# Side-chain changes in an antibody Fv against a B5 domain-containing protein

The target was a B5 domain-containing protein from Bacteroidota.

Target sequence: MVEVFKTNVNRREHAHMFLTQMHRIYADYKANFDLEDCDRILRVECISGTVNPSTVINLLKKSGFEGEVLTDDVIIPKYRPDQCQHLSSPFAI

Starting Fv, numbered sequentially along each chain: VH: EVQLVQSGAEVKKPGSSVKVSCKASGGSFSIKAFSWVRQAPGQGLEWMGVIVIVFDYTNYAQKFQGRVTITADESTSTAYMELSSLRSEDTAVYYCARNPQLLAIGGPFDYWGQGTLVTVSS VL: NFMLTQPHSVSESPGKTVTISCTRSSGKIGDYSVQWYQQRPGSAPTTVIYDDSKRPSGVPDRFSGSIDSSSNSASLTISGLKTEDEADYYCQSYDDRTLNGVFGGGTKLTVL

Co-folded model of the target and the binder:
Amino acid sequence: MVEVFKTNVNRREHAHMFLTQMHRIYADYKANFDLEDCDRILRVECISGTVNPSTVINLLKKSGFEGEVLTDDVIIPKYRPDQCQHLSSPFAI
Amino acid sequence: EVQLVQSGAEVKKPGSSVKVSCKASGGSFSIKAFSWVRQAPGQGLEWMGVIVIVFDYTNYAQKFQGRVTITADESTSTAYMELSSLRSEDTAVYYCARNPQLLAIGGPFDYWGQGTLVTVSS
Amino acid sequence: NFMLTQPHSVSESPGKTVTISCTRSSGKIGDYSVQWYQQRPGSAPTTVIYDDSKRPSGVPDRFSGSIDSSSNSASLTISGLKTEDEADYYCQSYDDRTLNGVFGGGTKLTVL
């Protein structure tokens, strides 16, 4: 079963490092990001069972990001309306 | 205000090791990611590696694999870089730098230590 | 590994504009954040641009960063040059194959 999350992860290097940490810590989780989506989608699957959404959300929070479960009601088409708001980087210096 | 205060200059013989410290003060160690960058005399900046403390994760430039070890001690808010099997070409100023983005390994860096000169000579 | 190539030196007069290039040898420059650091002699570097075009607090708006996908390069532009801008400038980006940060070779800016 795939769980889908809305995130504020906006750079490929952040996404890549997050996935690296997730796979190191939770070896049975597989995931990918769709950063072109206005919700900065994270998809997570557990090979050995079901995804615990709190595990994924807590890992995002530890990484300095935010995430929430999206309901599995609509597959996001390749066409996107302009009305989506992209979150700025969570880090400023 | 965060300050990164590094240990003092060192003179080392070839084949020995050096361990440079970087104490974070004035802020919290909650940043939890530190990088090490060196600069040989008259040369550019060279990325050595990073520690992401919250994940107990380190990554090193291939050039330093097997010779560098980056560690941290949360109880003292201190990061360390140890370089072994020193050669004369390891003579450089060694900087610690804080990554404000916990998963960023290529930067940006918002605070830099003052630098630590390590001289390797026979 | 990829390389970030910068000119060795650039010079320009006070009040003028200078642009320092940073060309990526492989992979797309726009896929990863680019940072720019200023280093005055005898000092640690400081960040003048991060995330391609953002300025840290306290960095004047005459410093700007940009990405040119067609040349696979980033640029630091300094307008209204001041003598205090005389420094070494380094670009930096990410190598996702090795999970390393990578610096450019550096550019010495002379303000004549």

Binding was never measured, and every structure and effect described here is a computational prediction.

Variant 1. The change VH Phe55Tyr added a hydroxyl to a CDR-H2 ring that lay against target Gln21, Ile25, Leu59 and Ser63. Scoring it suggested much poorer binding than the starting design, which was retained. The model could no longer place the Fv with confidence. A plausible reason was that the partly hydrophobic patch around target Ile25 and Leu59 had no room for a polar group.

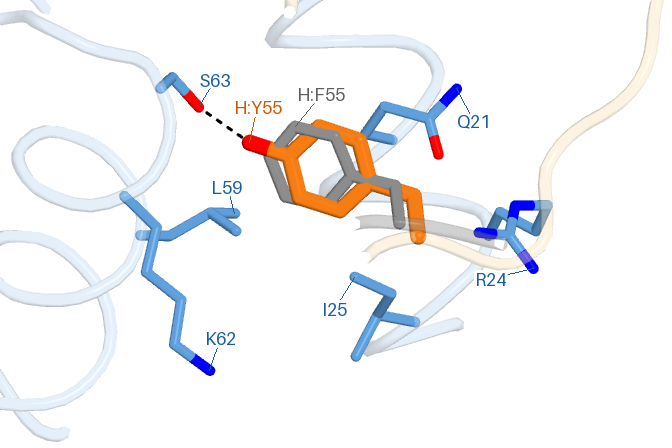
VH Phe55Tyr, with the old side chain in gray, the new one in orange, and target Gln21, Arg24, Ile25, Leu59, Lys62 and Ser63 in blue. Dashes in these pictures mark polar contacts in a single prediction; the discussion ignores those that don't recur across predictions.

Variant 2. VH Ile31Ser in CDR-H1 was combined with VH Pro100Ile and Gln101Asn in CDR-H3. Ile31 had no consistent contact, while Pro100 touched target Ile93 and Gln101 touched target Phe91. The predicted effect on binding was strongly favorable, and this became the best design so far. Neither Ser31 nor Ile100 steadily met the target, but Asn101 settled against target His14 and Phe65. VH Leu103 also reached target His14, and VL Ser33 and Leu99 gained contacts with target Arg11 and Glu13, respectively. CDR-H3 may have seated better around His14, though no single change could be credited.

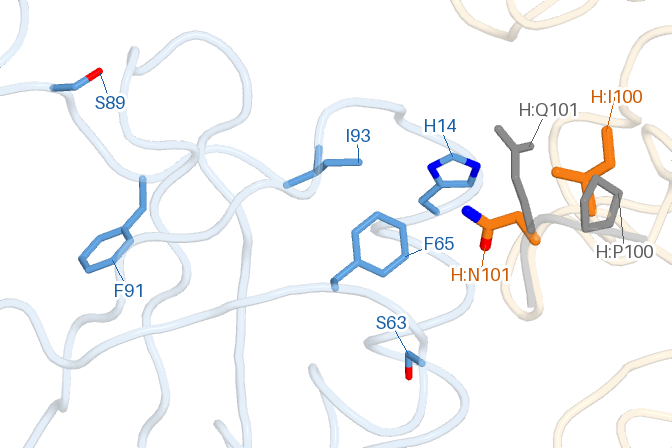
VH Gln101Asn and Pro100Ile, shown with target His14, Ser63, Phe65, Ser89, Phe91 and Ile93.

Variant 3. VH Ile105Val shortened a CDR-H3 side chain that rested on target Met17. For this variant, the interface was predicted to bind worse than the best design so far, so Ile105 stayed. Valine still touched Met17, but with one carbon fewer it probably covered the methionine less fully.

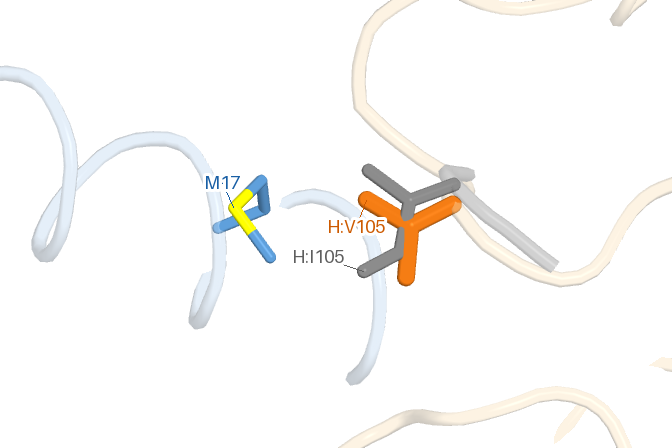
VH Ile105Val beside target Met17.

Variant 4. VL Tyr32Arg replaced a CDR-L1 ring that lay along target Arg12 and Glu13. Scoring the change suggested far poorer binding, and it was dropped. No reliable arrangement of the complex emerged. Although arginine might have paired with Glu13, it removed a flat packing surface and brought positive charge toward Arg12, either of which could have been costly.

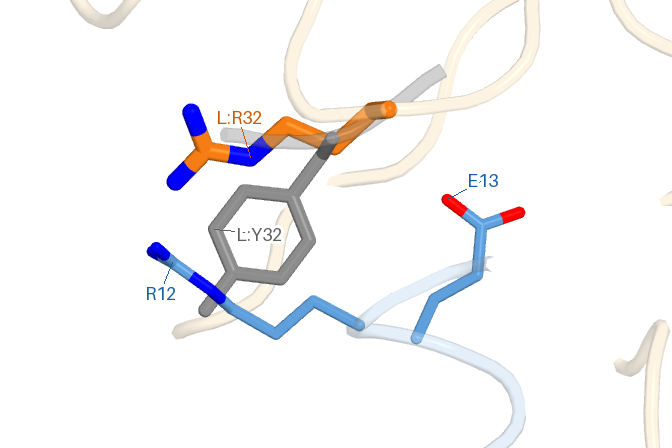
VL Tyr32Arg beside target Arg12 and Glu13.

Variant 5. VH Ile105Pro, VL Tyr32Asn and VL Leu99Gly were made together. Ile105 had contacted target Met17, Tyr32 target Arg12 and Glu13, and Leu99, in CDR-L3, target Glu13, His16 and Met17. The computed effect on binding was highly detrimental, and none was kept. Pro105 still met Met17, but Asn32 only grazed target Arg11 and Glu13, and Gly99 had no lasting contact. VL Asp31 also lost its salt bridge to target Arg12. Removing so much packing surface at once probably loosened the interface.

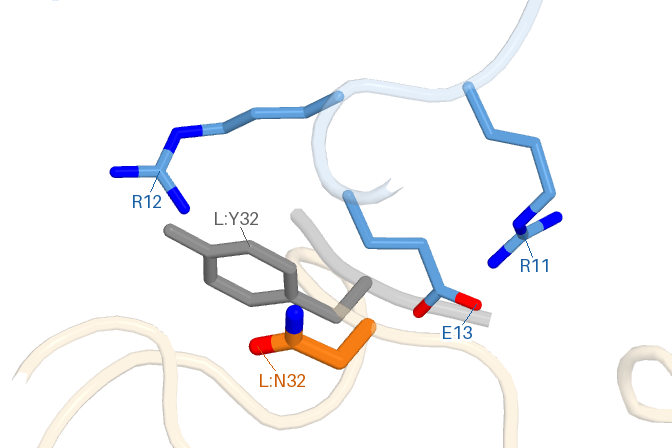
VL Tyr32Asn, shown with target Arg11, Arg12 and Glu13.

Variant 6. VH Tyr57Asp put an acid in CDR-H2 where the tyrosine had leaned on target Met17, Gln21 and Arg24. The resulting interface was predicted to bind much worse, so Tyr57 remained. The modelled complex was too uncertain to show new contacts. Aspartate was presumably too short and polar to replace the ring, even with a positive arginine nearby.

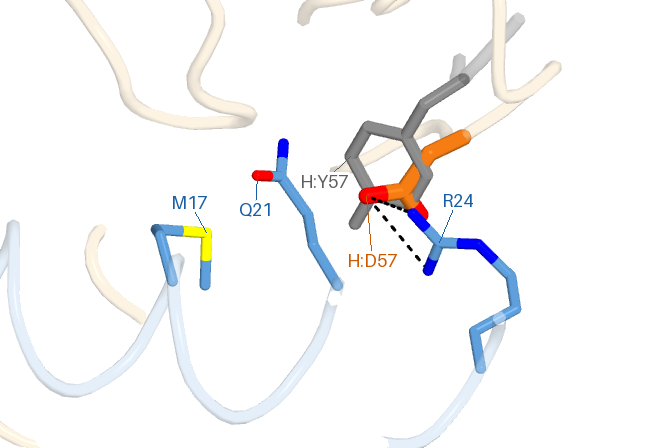
VH Tyr57Asp, shown with target Met17, Gln21 and Arg24.

Variant 7. VL Asp31Tyr exchanged a CDR-L1 residue that both touched target Arg12 and formed a salt bridge with it. Scoring this change suggested better binding, and the variant became the best design so far. Tyr31 lay against Arg12 and made a backbone hydrogen bond with it. Elsewhere, VH Phe55 regained contact with target Ile25, while VL Asp51 came close to the like charge of target Glu13. The backbone bond and adjusted fit apparently outweighed the salt bridge, a kind of interaction often worth little when exposed to water.

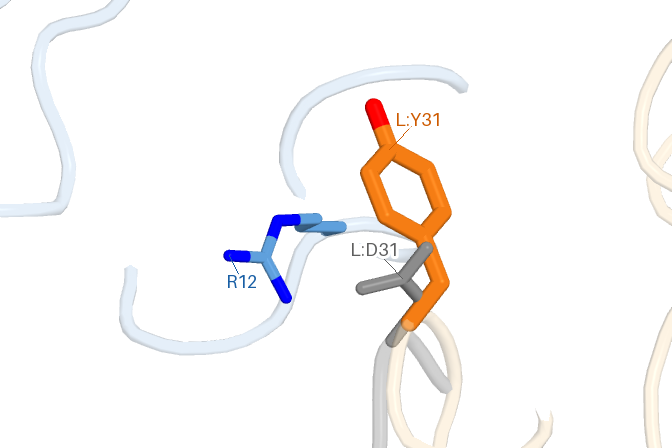
VL Asp31Tyr beside target Arg12.

Variant 8. VH Asn101Leu was joined by VL Asp96Tyr and Arg97Tyr in CDR-L3. Asn101 had sat against target His14, and both VL residues had only brushed target His16. The modelled effect on binding was severely detrimental, and the set was discarded. The Fv had no dependable placement, so contacts could not explain the result. The bulkier side chains may have crowded the interface.

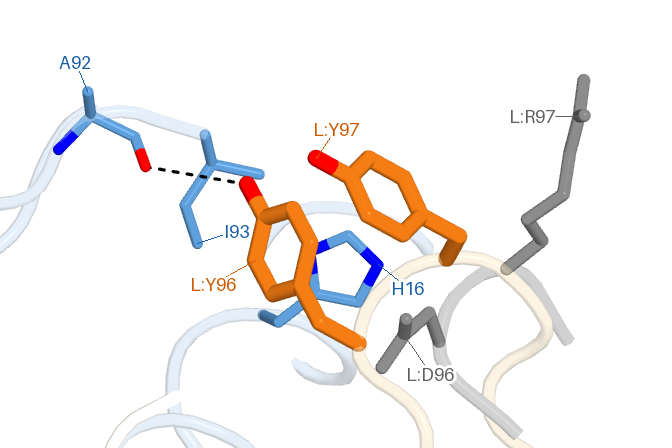
VL Asp96Tyr and Arg97Tyr, shown with target His16, Ala92 and Ile93.

Variant 9. VH Leu102Pro altered a CDR-H3 residue that touched target Ser63. For this variant, the interface was predicted to bind better, making it the best design so far. Proline kept the Ser63 contact. VL Ser33 gained a hydrogen bond to target Arg11, and VL Tyr94 gained packing and a hydrogen bond with target His16, although VH Tyr57 left target Met17 and VH Asn101 left target His14. Because proline restricts the backbone, it may have held the loop in a shape that suited the neighboring VL contacts.

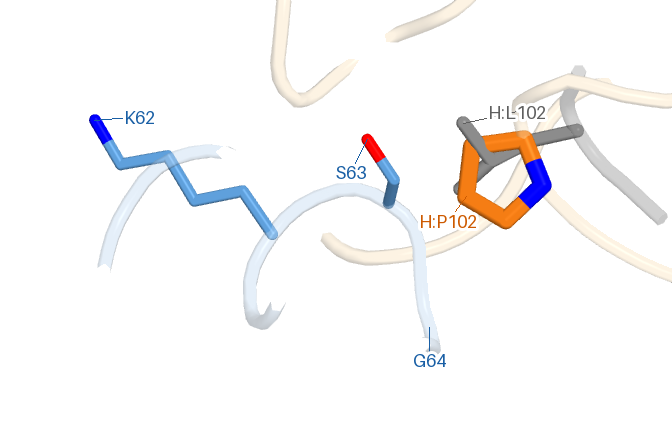
VH Leu102Pro, shown with target Lys62, Ser63 and Gly64.

Variant 10. VL Gly30Leu added a side chain at a CDR-L1 position that had scarcely reached target Arg12. Scoring it suggested much poorer binding, and glycine was retained. Leu30 merely skimmed target Arg11, while VL Tyr31 lost its backbone hydrogen bond with Arg12 and VL Ser33 lost its hydrogen bond to Arg11. Glycine can adopt backbone angles that leucine disfavors, so it probably helped position these neighbors.

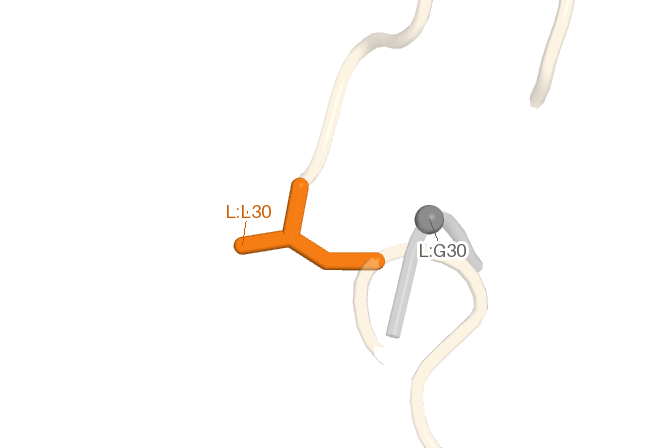
VL Gly30Leu, with the old binder laid onto the new pose and no target residue close enough to be drawn.

Variant 11. VH Pro102Leu and VL Tyr31Asp restored earlier residues, alongside VL Ser33Gly in CDR-L1. Pro102 had touched target Ser63, Tyr31 had engaged target Arg12, and Ser33 had hydrogen-bonded to target Arg11 and Glu13. The predicted effect on binding was strongly detrimental, so the best design so far stood. Leu102 still met Ser63, and Asp31 traded the backbone bond for its old salt bridge. Gly33 kept a backbone hydrogen bond with Glu13 but lacked the serine's side-chain bonds. Their loss likely added to the cost of undoing two favorable changes, though its share was not isolated.

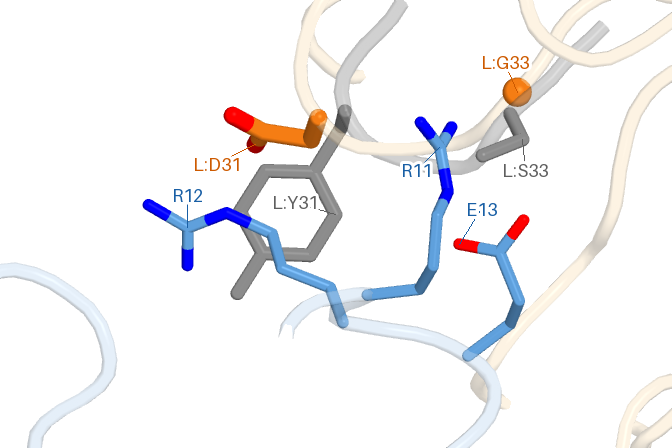
VL Ser33Gly and Tyr31Asp, shown with target Arg11, Arg12 and Glu13.

Variant 12. VL Tyr31His swapped rings at the position that lay against target Arg12 and shared a backbone hydrogen bond with it. The interface was predicted to bind about as well as before, and Tyr31 stayed. Histidine reproduced both interactions, which suggested that neither required tyrosine's hydroxyl or its full size.

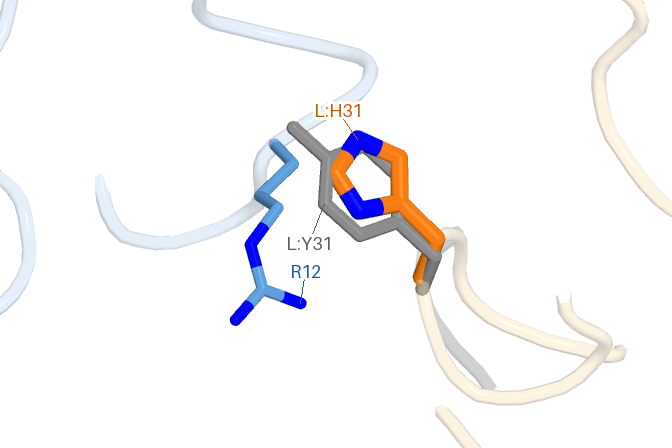
VL Tyr31His beside target Arg12.

Variant 13. VL Tyr31Thr was combined with VL Asp51Leu and Lys54Gln in CDR-L2. Tyr31 had held target Arg12, Asp51 had touched target Arg11 while sitting near the negative charge of target Glu13, and Lys54 had no regular partner. Scoring the set suggested essentially unchanged binding, and it was not carried forward. Thr31 kept the backbone bond with Arg12 but lost the packing. Leu51 made a backbone hydrogen bond with Arg11 and rested against it and target Phe91, while Gln54 remained unengaged. Gains at VL position 51 may have offset a loss at 31, or each may have mattered little.

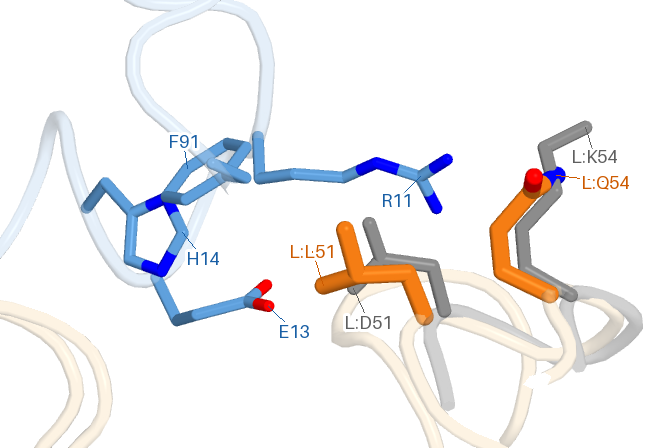
VL Asp51Leu and Lys54Gln, shown with target Arg11, Glu13, His14 and Phe91.

Variant 14. VH Pro102Ala, VL Ser33Ala and VL Tyr94Thr were introduced together. Pro102 had contacted target Ser63, and Ser33 had bonded to target Arg11 and Glu13. Tyr94, in CDR-L3, had spanned target Glu13, His16 and Met17, with a hydrogen bond to His16. The computed effect on binding was highly detrimental, and the changes were rejected. Ala102 still touched Ser63, but Ala33 retained only the backbone bond with Glu13, and Thr94 hardly reached that glutamate. The lost hydrogen bonds and aromatic surface were likely causes, possibly along with a looser CDR-H3.

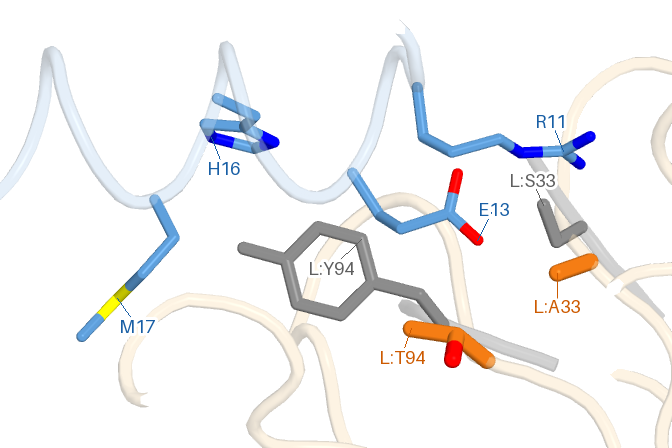
VL Ser33Ala and Tyr94Thr, shown with target Arg11, Glu13, His16 and Met17.

Variant 15. VL Gln35Lys placed a positive charge at a CDR-L1 position that had only a glancing contact with target Glu13. For this variant, the interface was predicted to bind much the same, so Gln35 was kept. Lys35 formed a salt bridge with Glu13, and VH Asn101 gained a hydrogen bond to target His14. However, VL Ser33 lost its bond to target Arg11, and VL Tyr94 came away from target Met17. The gains and losses may simply have cancelled.

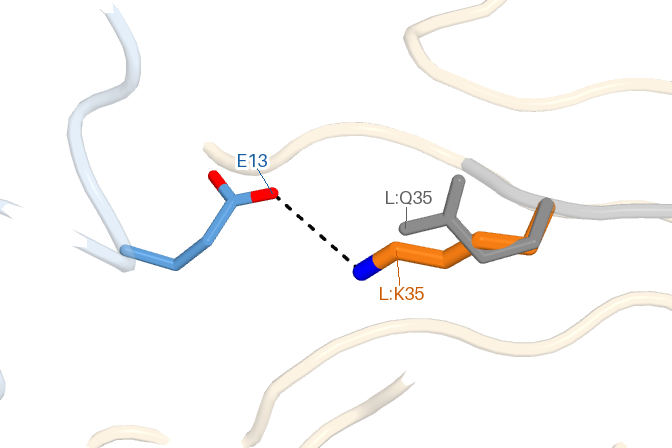
VL Gln35Lys beside target Glu13.

The best design overall was variant 9, carrying VH Ile31Ser, Pro100Ile, Gln101Asn and Leu102Pro together with VL Asp31Tyr. Its interface was modelled with confidence, and it was predicted to bind far better than the starting Fv.

Final sequence: VH: EVQLVQSGAEVKKPGSSVKVSCKASGGSFSSKAFSWVRQAPGQGLEWMGVIVIVFDYTNYAQKFQGRVTITADESTSTAYMELSSLRSEDTAVYYCARNINPLAIGGPFDYWGQGTLVTVSS VL: NFMLTQPHSVSESPGKTVTISCTRSSGKIGYYSVQWYQQRPGSAPTTVIYDDSKRPSGVPDRFSGSIDSSSNSASLTISGLKTEDEADYYCQSYDDRTLNGVFGGGTKLTVL

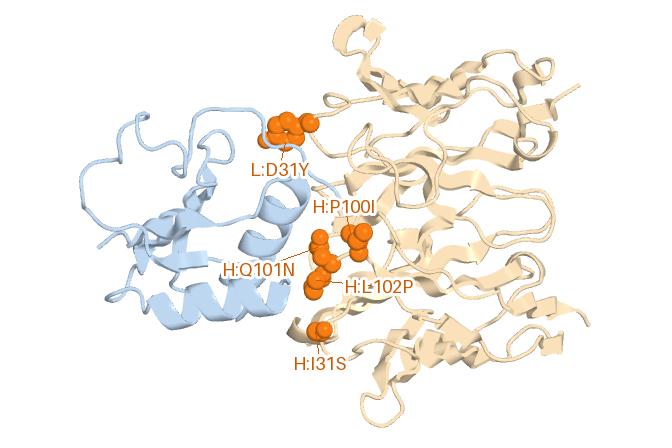
The whole final complex, with the target in pale blue, the Fv in pale orange and the side chains that differ from the start as orange spheres.

On the VH side, the predictions favored aromatic and hydrophobic side chains against the target's helices. These were Phe55, without an added hydroxyl, on the patch around target Ile25 and Leu59, Tyr57 against target Gln21 and Arg24, and isoleucine rather than valine at 105 on target Met17. VH Leu103 lay among target His14, Met17, Phe18, Ser63 and Phe65, although it was never varied. CDR-H3 fared best with proline at 102 and with Ile100 and Asn101, which were introduced only as a group with VH Ser31.

On the VL side, the predictions favored rings and hydrogen bonds along the target stretch from Arg11 to Met17. That meant tyrosine or histidine at 31, tyrosine at 32 and glycine at 30. Combined changes also pointed to the hydroxyl of Ser33 and the aromatic side chain of Tyr94. The predictions weighed against replacing VH Tyr57 or VL Tyr32 with charged residues, and against trimming several contacting side chains at once. Nor did they reward charge pairing for its own sake, since salt bridges from VL positions 31 and 35 brought no predicted advantage over the neutral residues of the best design.